# Minibinder edits against an Immunity MXAN-0049 domain-containing protein

The target is an Immunity MXAN-0049 protein domain-containing protein from Gammaproteobacteria, possibly a single domain of it.

Target sequence: MNLSIITENYFTSKVNLTPVDHRESLYSTNNYYPTSAKYPIVWEDLEGGSIKNVSPIVDSGDLSVSEEFAEKVMSFDPYGVEFYPSKLKLYDGNIEKRYLLAVNNVIDVIDESKSDIEISPRSGKKIVHSLYISEDKLKNIPLNKRVVFRVSGIETAMFFCEELFDVVAFESKFNGLRKSKFNIKDIAPKF

Starting binder sequence: MVKRFISKLEKKVSRASDDDLGQTPVMAISLTEEAIEIVKKSGDKDKRKLLKMLEDFKEELKGML

All structures and binding changes here are computed from modelled interfaces, not measured.

## L9D/Q23N/L31M

Relative to the starting binder, the initial working design, L9D/Q23N/L31M greatly weakens the predicted association. Originally, binder Leu9 and Leu31 rest against target Tyr10, and binder Gln23 hydrogen-bonds to the target's Val128 backbone. The mutant cannot be placed reliably and is dropped. A charge beside the aromatic ring or an amide too short to reach the backbone could be responsible.

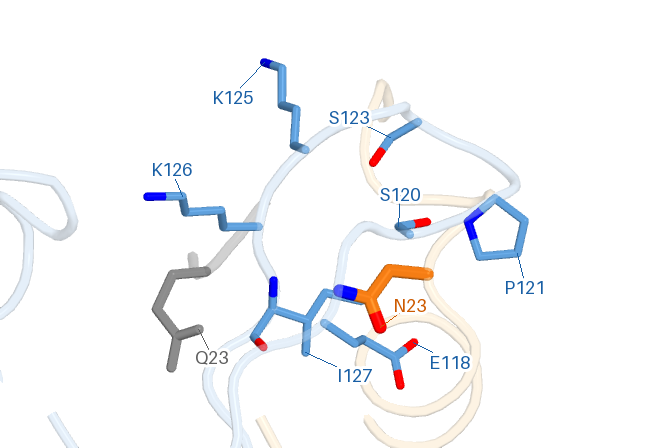
Q23N overlaid on the earlier pose near target Lys125, Lys126 and Ile127, with the old side chain gray, the new one orange and target residues blue. The close-ups each come from a single predicted structure, whose polar contacts are dashed; the discussion ignores those that don't recur across predictions.

## L9K/L21F

Modelling L9K/L21F suggests much poorer binding, and the mutant is discarded. No dependable pose emerges. Binder Leu21 has no persistent target contact to lose, so suspicion falls on the charged lysine replacing Leu9 against target Tyr10, although the added bulk of Phe21 may also matter.

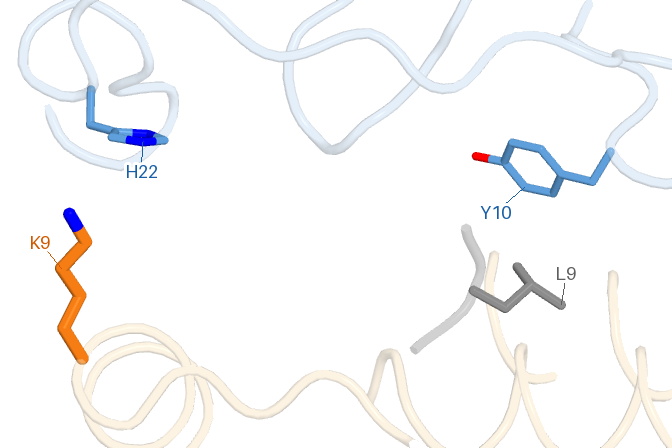
L9K overlaid on the earlier pose, with target Tyr10 and His22.

## A16I/A35K

Following A16I/A35K, the complex is predicted to be more stable, and this mutant becomes the working design. In the binder's loop, Ile16 grazes target Tyr27, Gly61 and Thr156, where alanine made no lasting contact. Lys35 keeps alanine's contact with target Phe11, presumably through its hydrocarbon stem. Binder Leu31 and Glu34 also meet Phe11 now, while Lys12 loses its hold on target Tyr10. Fuller coverage of Phe11 may explain the gain.

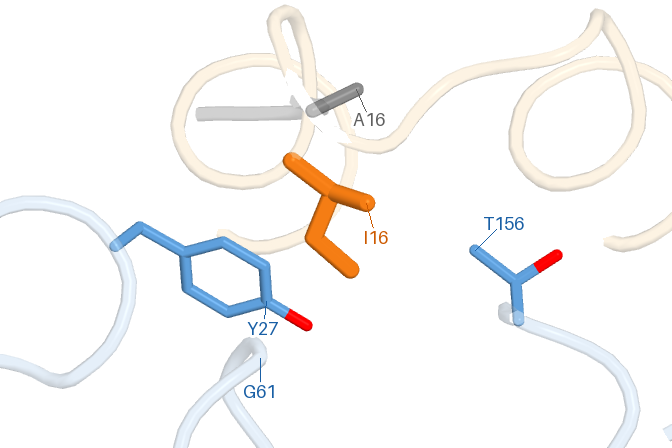
A16I with target Tyr27, Gly61 and Thr156.

## G22E/A28S

The G22E/A28S mutant is predicted to bind far worse and is set aside. Before the edits, binder Gly22 only brushes target Lys125 and Lys126, and Ala28 has no regular partner. The mutant's position on the target is uncertain, and these sparse contacts do not explain the loss.

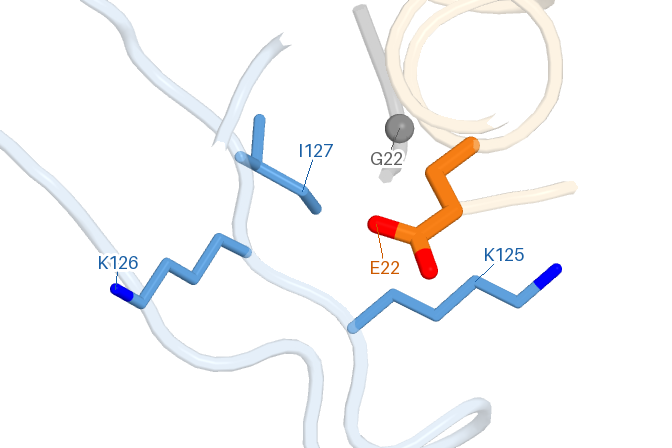
G22E overlaid on the earlier pose, with target Lys125, Lys126 and Ile127.

## P25A/M27E/A28S

For P25A/M27E/A28S, the prediction is a gain in affinity, and all three edits are carried forward. Binder Glu27 retains methionine's contact with target Phe191 and adds a hydrogen bond to Thr156. Positions 25 and 28 stay off the interface, but removing proline may steady the second helix, where Asp19, Asp20 and Val26 gain contacts with target Lys125, Thr156 and Ile127, respectively. Ser28 is evidently tolerated in this setting.

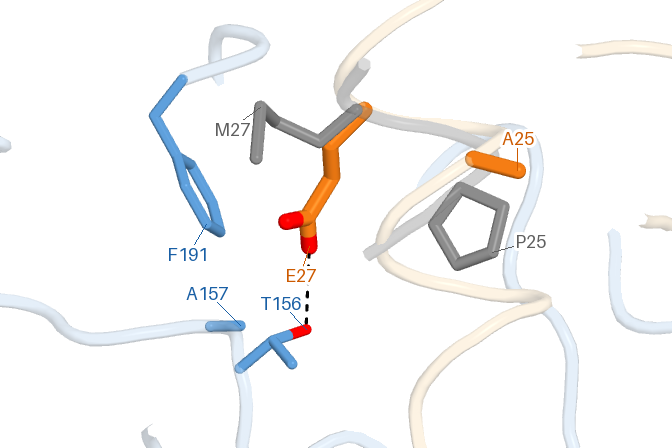
M27E and P25A with target Thr156, Ala157 and Phe191.

## K11R/K12V

Compared with the working design, K11R/K12V weakens the predicted association and is not kept. Binder Arg11 lies against target Asn16, which lysine only skimmed. Val12 still touches target Ser60 but cannot form Lys12's salt bridge with Asp59. Losing that charge pair is a plausible cause.

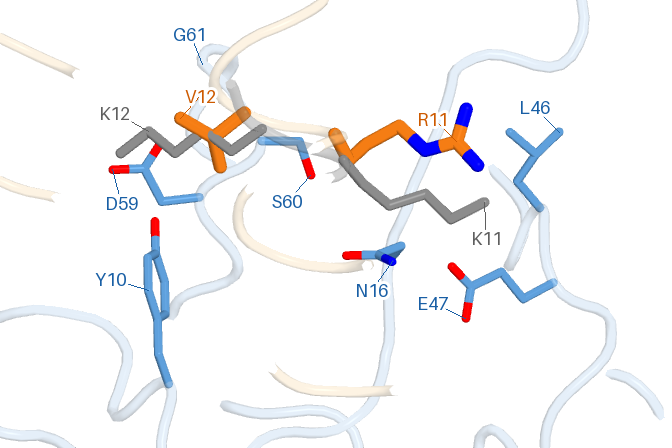
K12V and K11R with target Asn16, Glu47, Asp59 and Ser60.

## R15Y/Q23D/T24W

Evaluating R15Y/Q23D/T24W suggests much poorer binding, so the working design stands. Binder Arg15 normally pairs with target Asp62 and hydrogen-bonds to Thr18, Ser25 and the Ser60 backbone. Tyrosine lacks the charge for this, Asp23 lacks glutamine's hydrogen-bond donor, and Trp24 adds bulk near target Thr156. Any of these could account for the absence of a reliable pose.

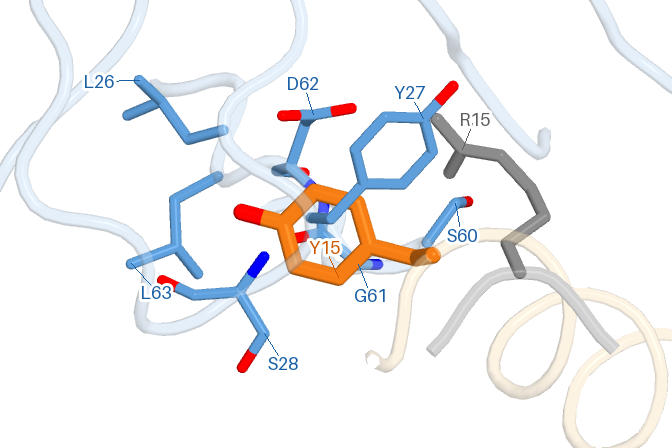
R15Y overlaid on the earlier pose, with target Ser60, Gly61 and Asp62.

## L21I/Q23M

After L21I/Q23M, the modelled complex is far less stable, and the edits are dropped. Binder residue 21 shifts from target Arg122 to Lys125. Met23 still touches target Val128 but loses glutamine's backbone hydrogen bond and its contact with Ile154. Binder Glu27 also lets go of target Thr156. Similar length without a polar tip seems insufficient at position 23.

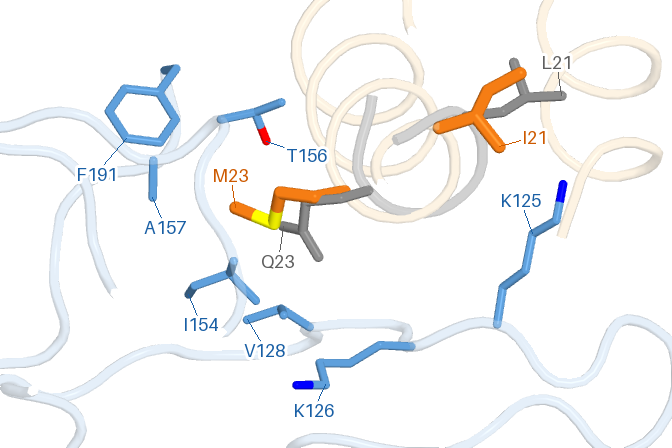
Q23M and L21I with target Lys125, Val128, Ile154 and Thr156.

## L9R/L65A

The L9R/L65A mutant is expected to bind much worse and is not retained. It docks differently, with binder Arg9 against target Thr29, whereas leucine lay on Tyr10. Ala65 gives up light contacts with target Ser120, Arg122 and Ile127. The rearrangement is consistent with a charge being unwelcome beside Tyr10.

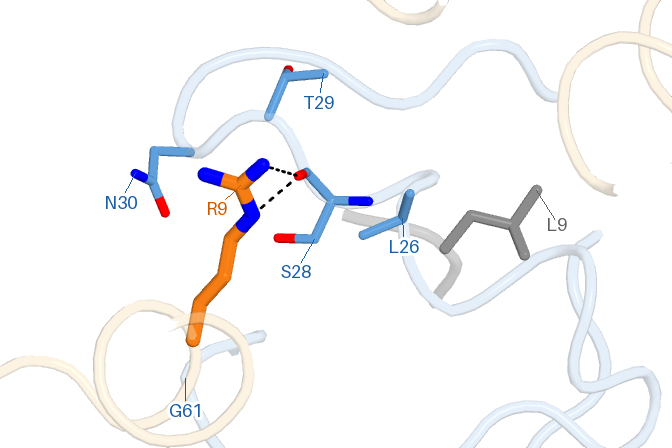
L9R with the old binder overlaid on the new pose, near target Ser28, Thr29 and Asn30.

## R4M/G22E

The computed result of R4M/G22E is a gain in affinity, making it the working design. Binder Met4 stays against target Lys14, giving up arginine's backbone hydrogen bond but perhaps relieving repulsion between like charges. Glu22 hydrogen-bonds to target Ser120 and Ser123 and leans on Ile127, which glycine scarcely reached. Both G22E and A28S are now present, so their earlier joint loss appears to depend on the surrounding sequence.

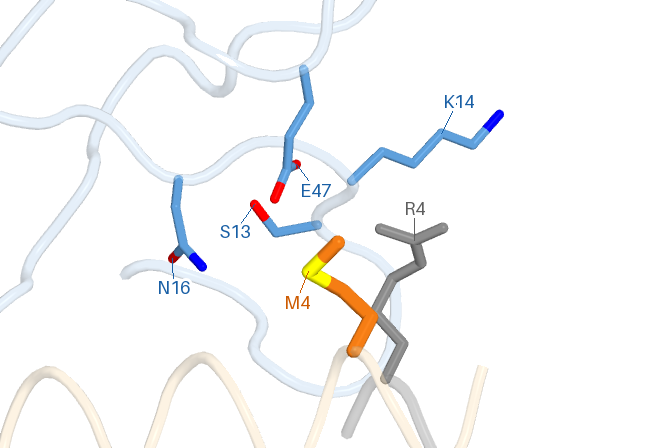
R4M with target Ser13, Lys14, Asn16 and Glu47.

## E34D/K35Q

Against the working design, E34D/K35Q weakens the predicted association and is discarded. Binder Gln35 keeps lysine's contact with target Phe11, but Asp34 loses both that ring and glutamate's salt bridge with target Arg178. The charge is unchanged at position 34, so the shorter reach is the likely problem.

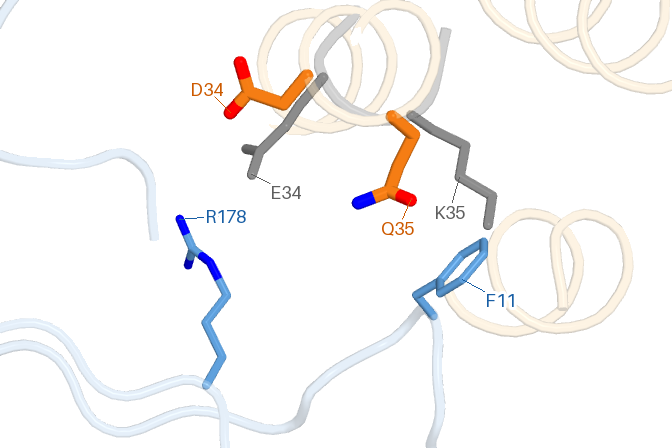
E34D and K35Q with target Phe11 and Arg178.

## F5L/Q23V

Modelling F5L/Q23V points to much poorer binding, and neither edit is kept. No trustworthy pose is found. Binder Phe5 ordinarily contacts target Tyr10 and Phe11, and leucine offers those rings less surface. Valine's side chain cannot reproduce Gln23's hydrogen bond to the target's Val128 backbone. Both helices may therefore lose an anchor.

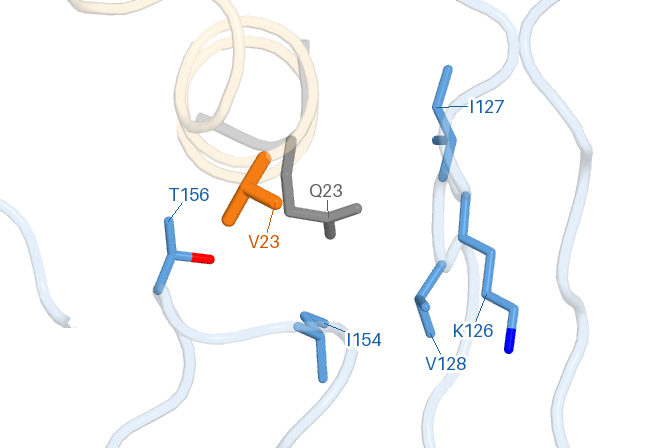
Q23V overlaid on the earlier pose, with target Ile127, Val128 and Ile154.

## K8Q/K12L/L31F

With K8Q/K12L/L31F, the complex is predicted to be far less stable, and the working design is unchanged. The edits remove the charges that pair binder Lys8 with target Glu8 and binder Lys12 with target Asp59. They also enlarge the side chain lying against target Tyr10 and Phe11. The resulting pose is unresolved, possibly through lost salt bridges, crowding or both.

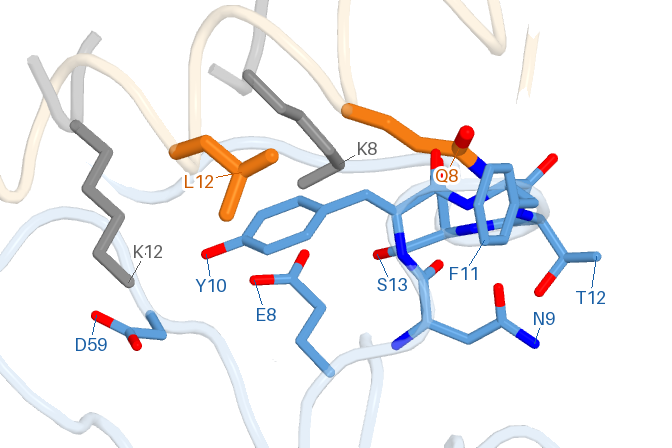
K8Q and K12L overlaid on the earlier pose, with target Glu8, Tyr10 and Asp59.

## E27Y/I38M

The E27Y/I38M mutant is predicted to bind better and becomes the working design. Binder Tyr27 trades glutamate's hydrogen bond to target Thr156 for contact with Lys190 and Phe191, whose hydrocarbon stem and ring should suit an aromatic partner. Met38 replaces isoleucine against target Phe11, and binder Gln23 now reaches target Phe191. Better nonpolar contact may underlie the gain, though neither edit is tested alone.

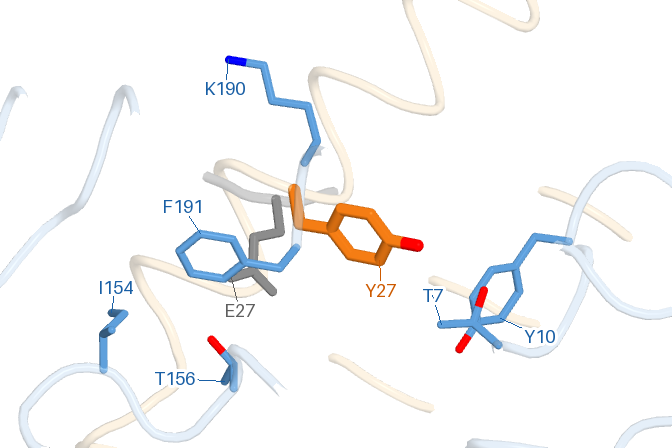
E27Y with target Thr156, Lys190 and Phe191.

## L9M/E22K

For L9M/E22K, the forecast is a large loss in affinity, and the mutant is set aside. Binder Met9 preserves the contact with target Tyr10. Lys22 stays against target Ile127 but loses glutamate's hydrogen bonds to Ser120 and Ser123, and brings positive charge toward a stretch rich in basic residues. Binder Lys12 and Arg15 also loosen from target Ser60. The charge reversal is the more obvious suspect.

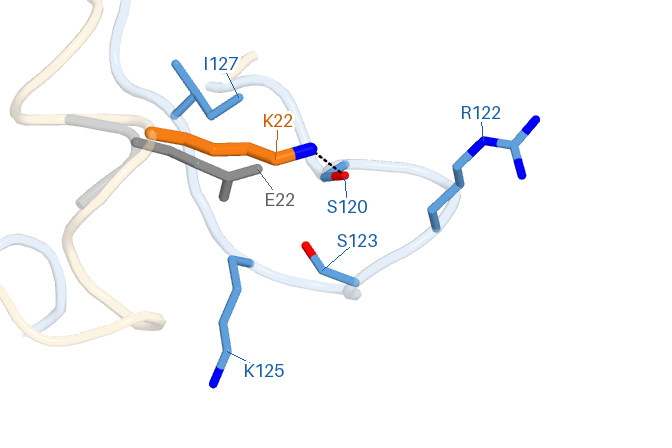
E22K with target Ser120, Arg122, Ser123, Lys125 and Ile127.

## K8Y/L65Q

Relative to the working design, K8Y/L65Q sharply weakens the predicted association and is dropped. Binder Tyr8 makes broad contact and hydrogen-bonds to target Glu8 and Ser13, but forfeits lysine's salt bridge. Binder Lys12 switches from target Asp59 to Glu8, and Phe5 leaves target Tyr10. Gln65 preserves the backbone hydrogen bond to target Arg122. Tyrosine's added contacts apparently fail to offset the disturbance around it.

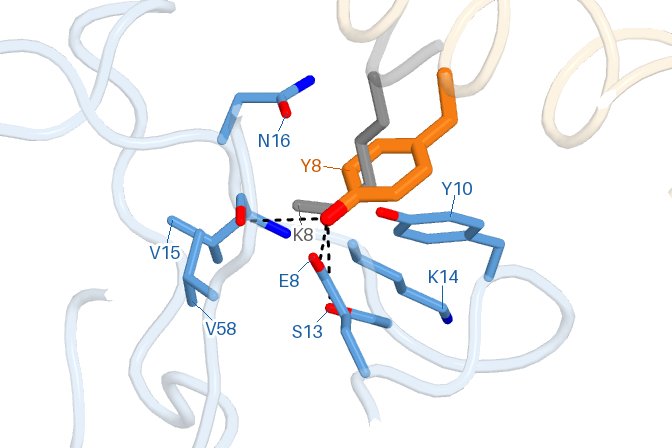
K8Y with target Glu8, Tyr10, Ser13, Val15 and Asn16.

## L9F/Y27R

Evaluating L9F/Y27R suggests much poorer binding, so the edits are not adopted. Despite being larger and still nonpolar, binder Phe9 does not maintain leucine's contact with target Tyr10. Arg27 keeps target Phe191 but loses Lys190, which may repel it. Poor fit and like charges could both contribute.

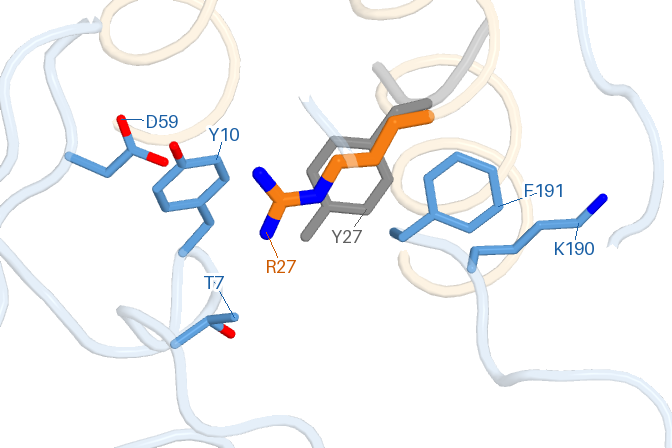
Y27R with target Tyr10, Lys190 and Phe191.

## The final design

The best design is the E27Y/I38M mutant, which differs from the start by R4M/A16I/G22E/P25A/M27Y/A28S/A35K/I38M. It is predicted to bind far better than the starting binder, with a confidently modelled interface.

Final binder sequence: MVKMFISKLEKKVSRISDDDLEQTAVYSISLTEEKIEMVKKSGDKDKRKLLKMLEDFKEELKGML

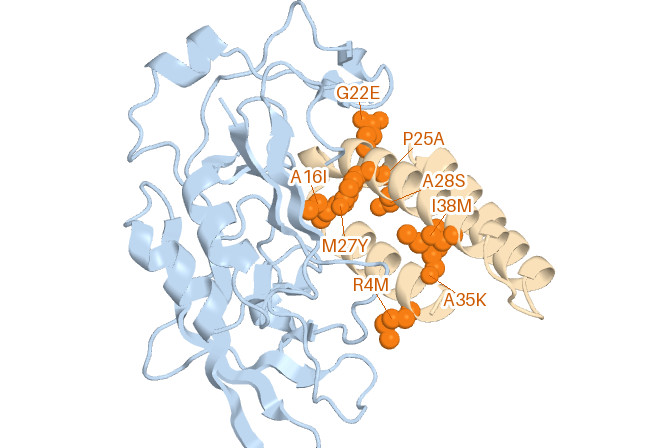
The final complex, with the target pale blue, the binder pale orange and side chains that differ from the start as orange spheres.

## What the target wants from a binder

The predictions favor nonpolar cover for target Tyr10 and Phe11, supplied by binder Phe5, Leu9, Leu31, Met38 and the stem of Lys35. They also favor complementary charges with sufficient reach: binder Lys8, Lys12 and Arg15 opposite target Glu8, Asp59 and Asp62, and binder Glu34 opposite target Arg178.

Along the binder's second helix, the favored design has Gln23 hydrogen-bonding to the target's Val128 backbone, Glu22 engaging target Ser120 and Ser123, and aromatic Tyr27 against target Lys190 and Phe191. Met4, Ile16 and Ala25 accompany predicted gains too.

Every mutant lacking Leu9 or Gln23 fares far worse, even with a similar replacement. Since edits always come in groups, each assignment remains an inference. On that evidence, the predictions favor keeping those two residues and avoiding neutral side chains at binder positions 8, 12 and 15, positive charge at 22 or 27, and a shorter acid at 34.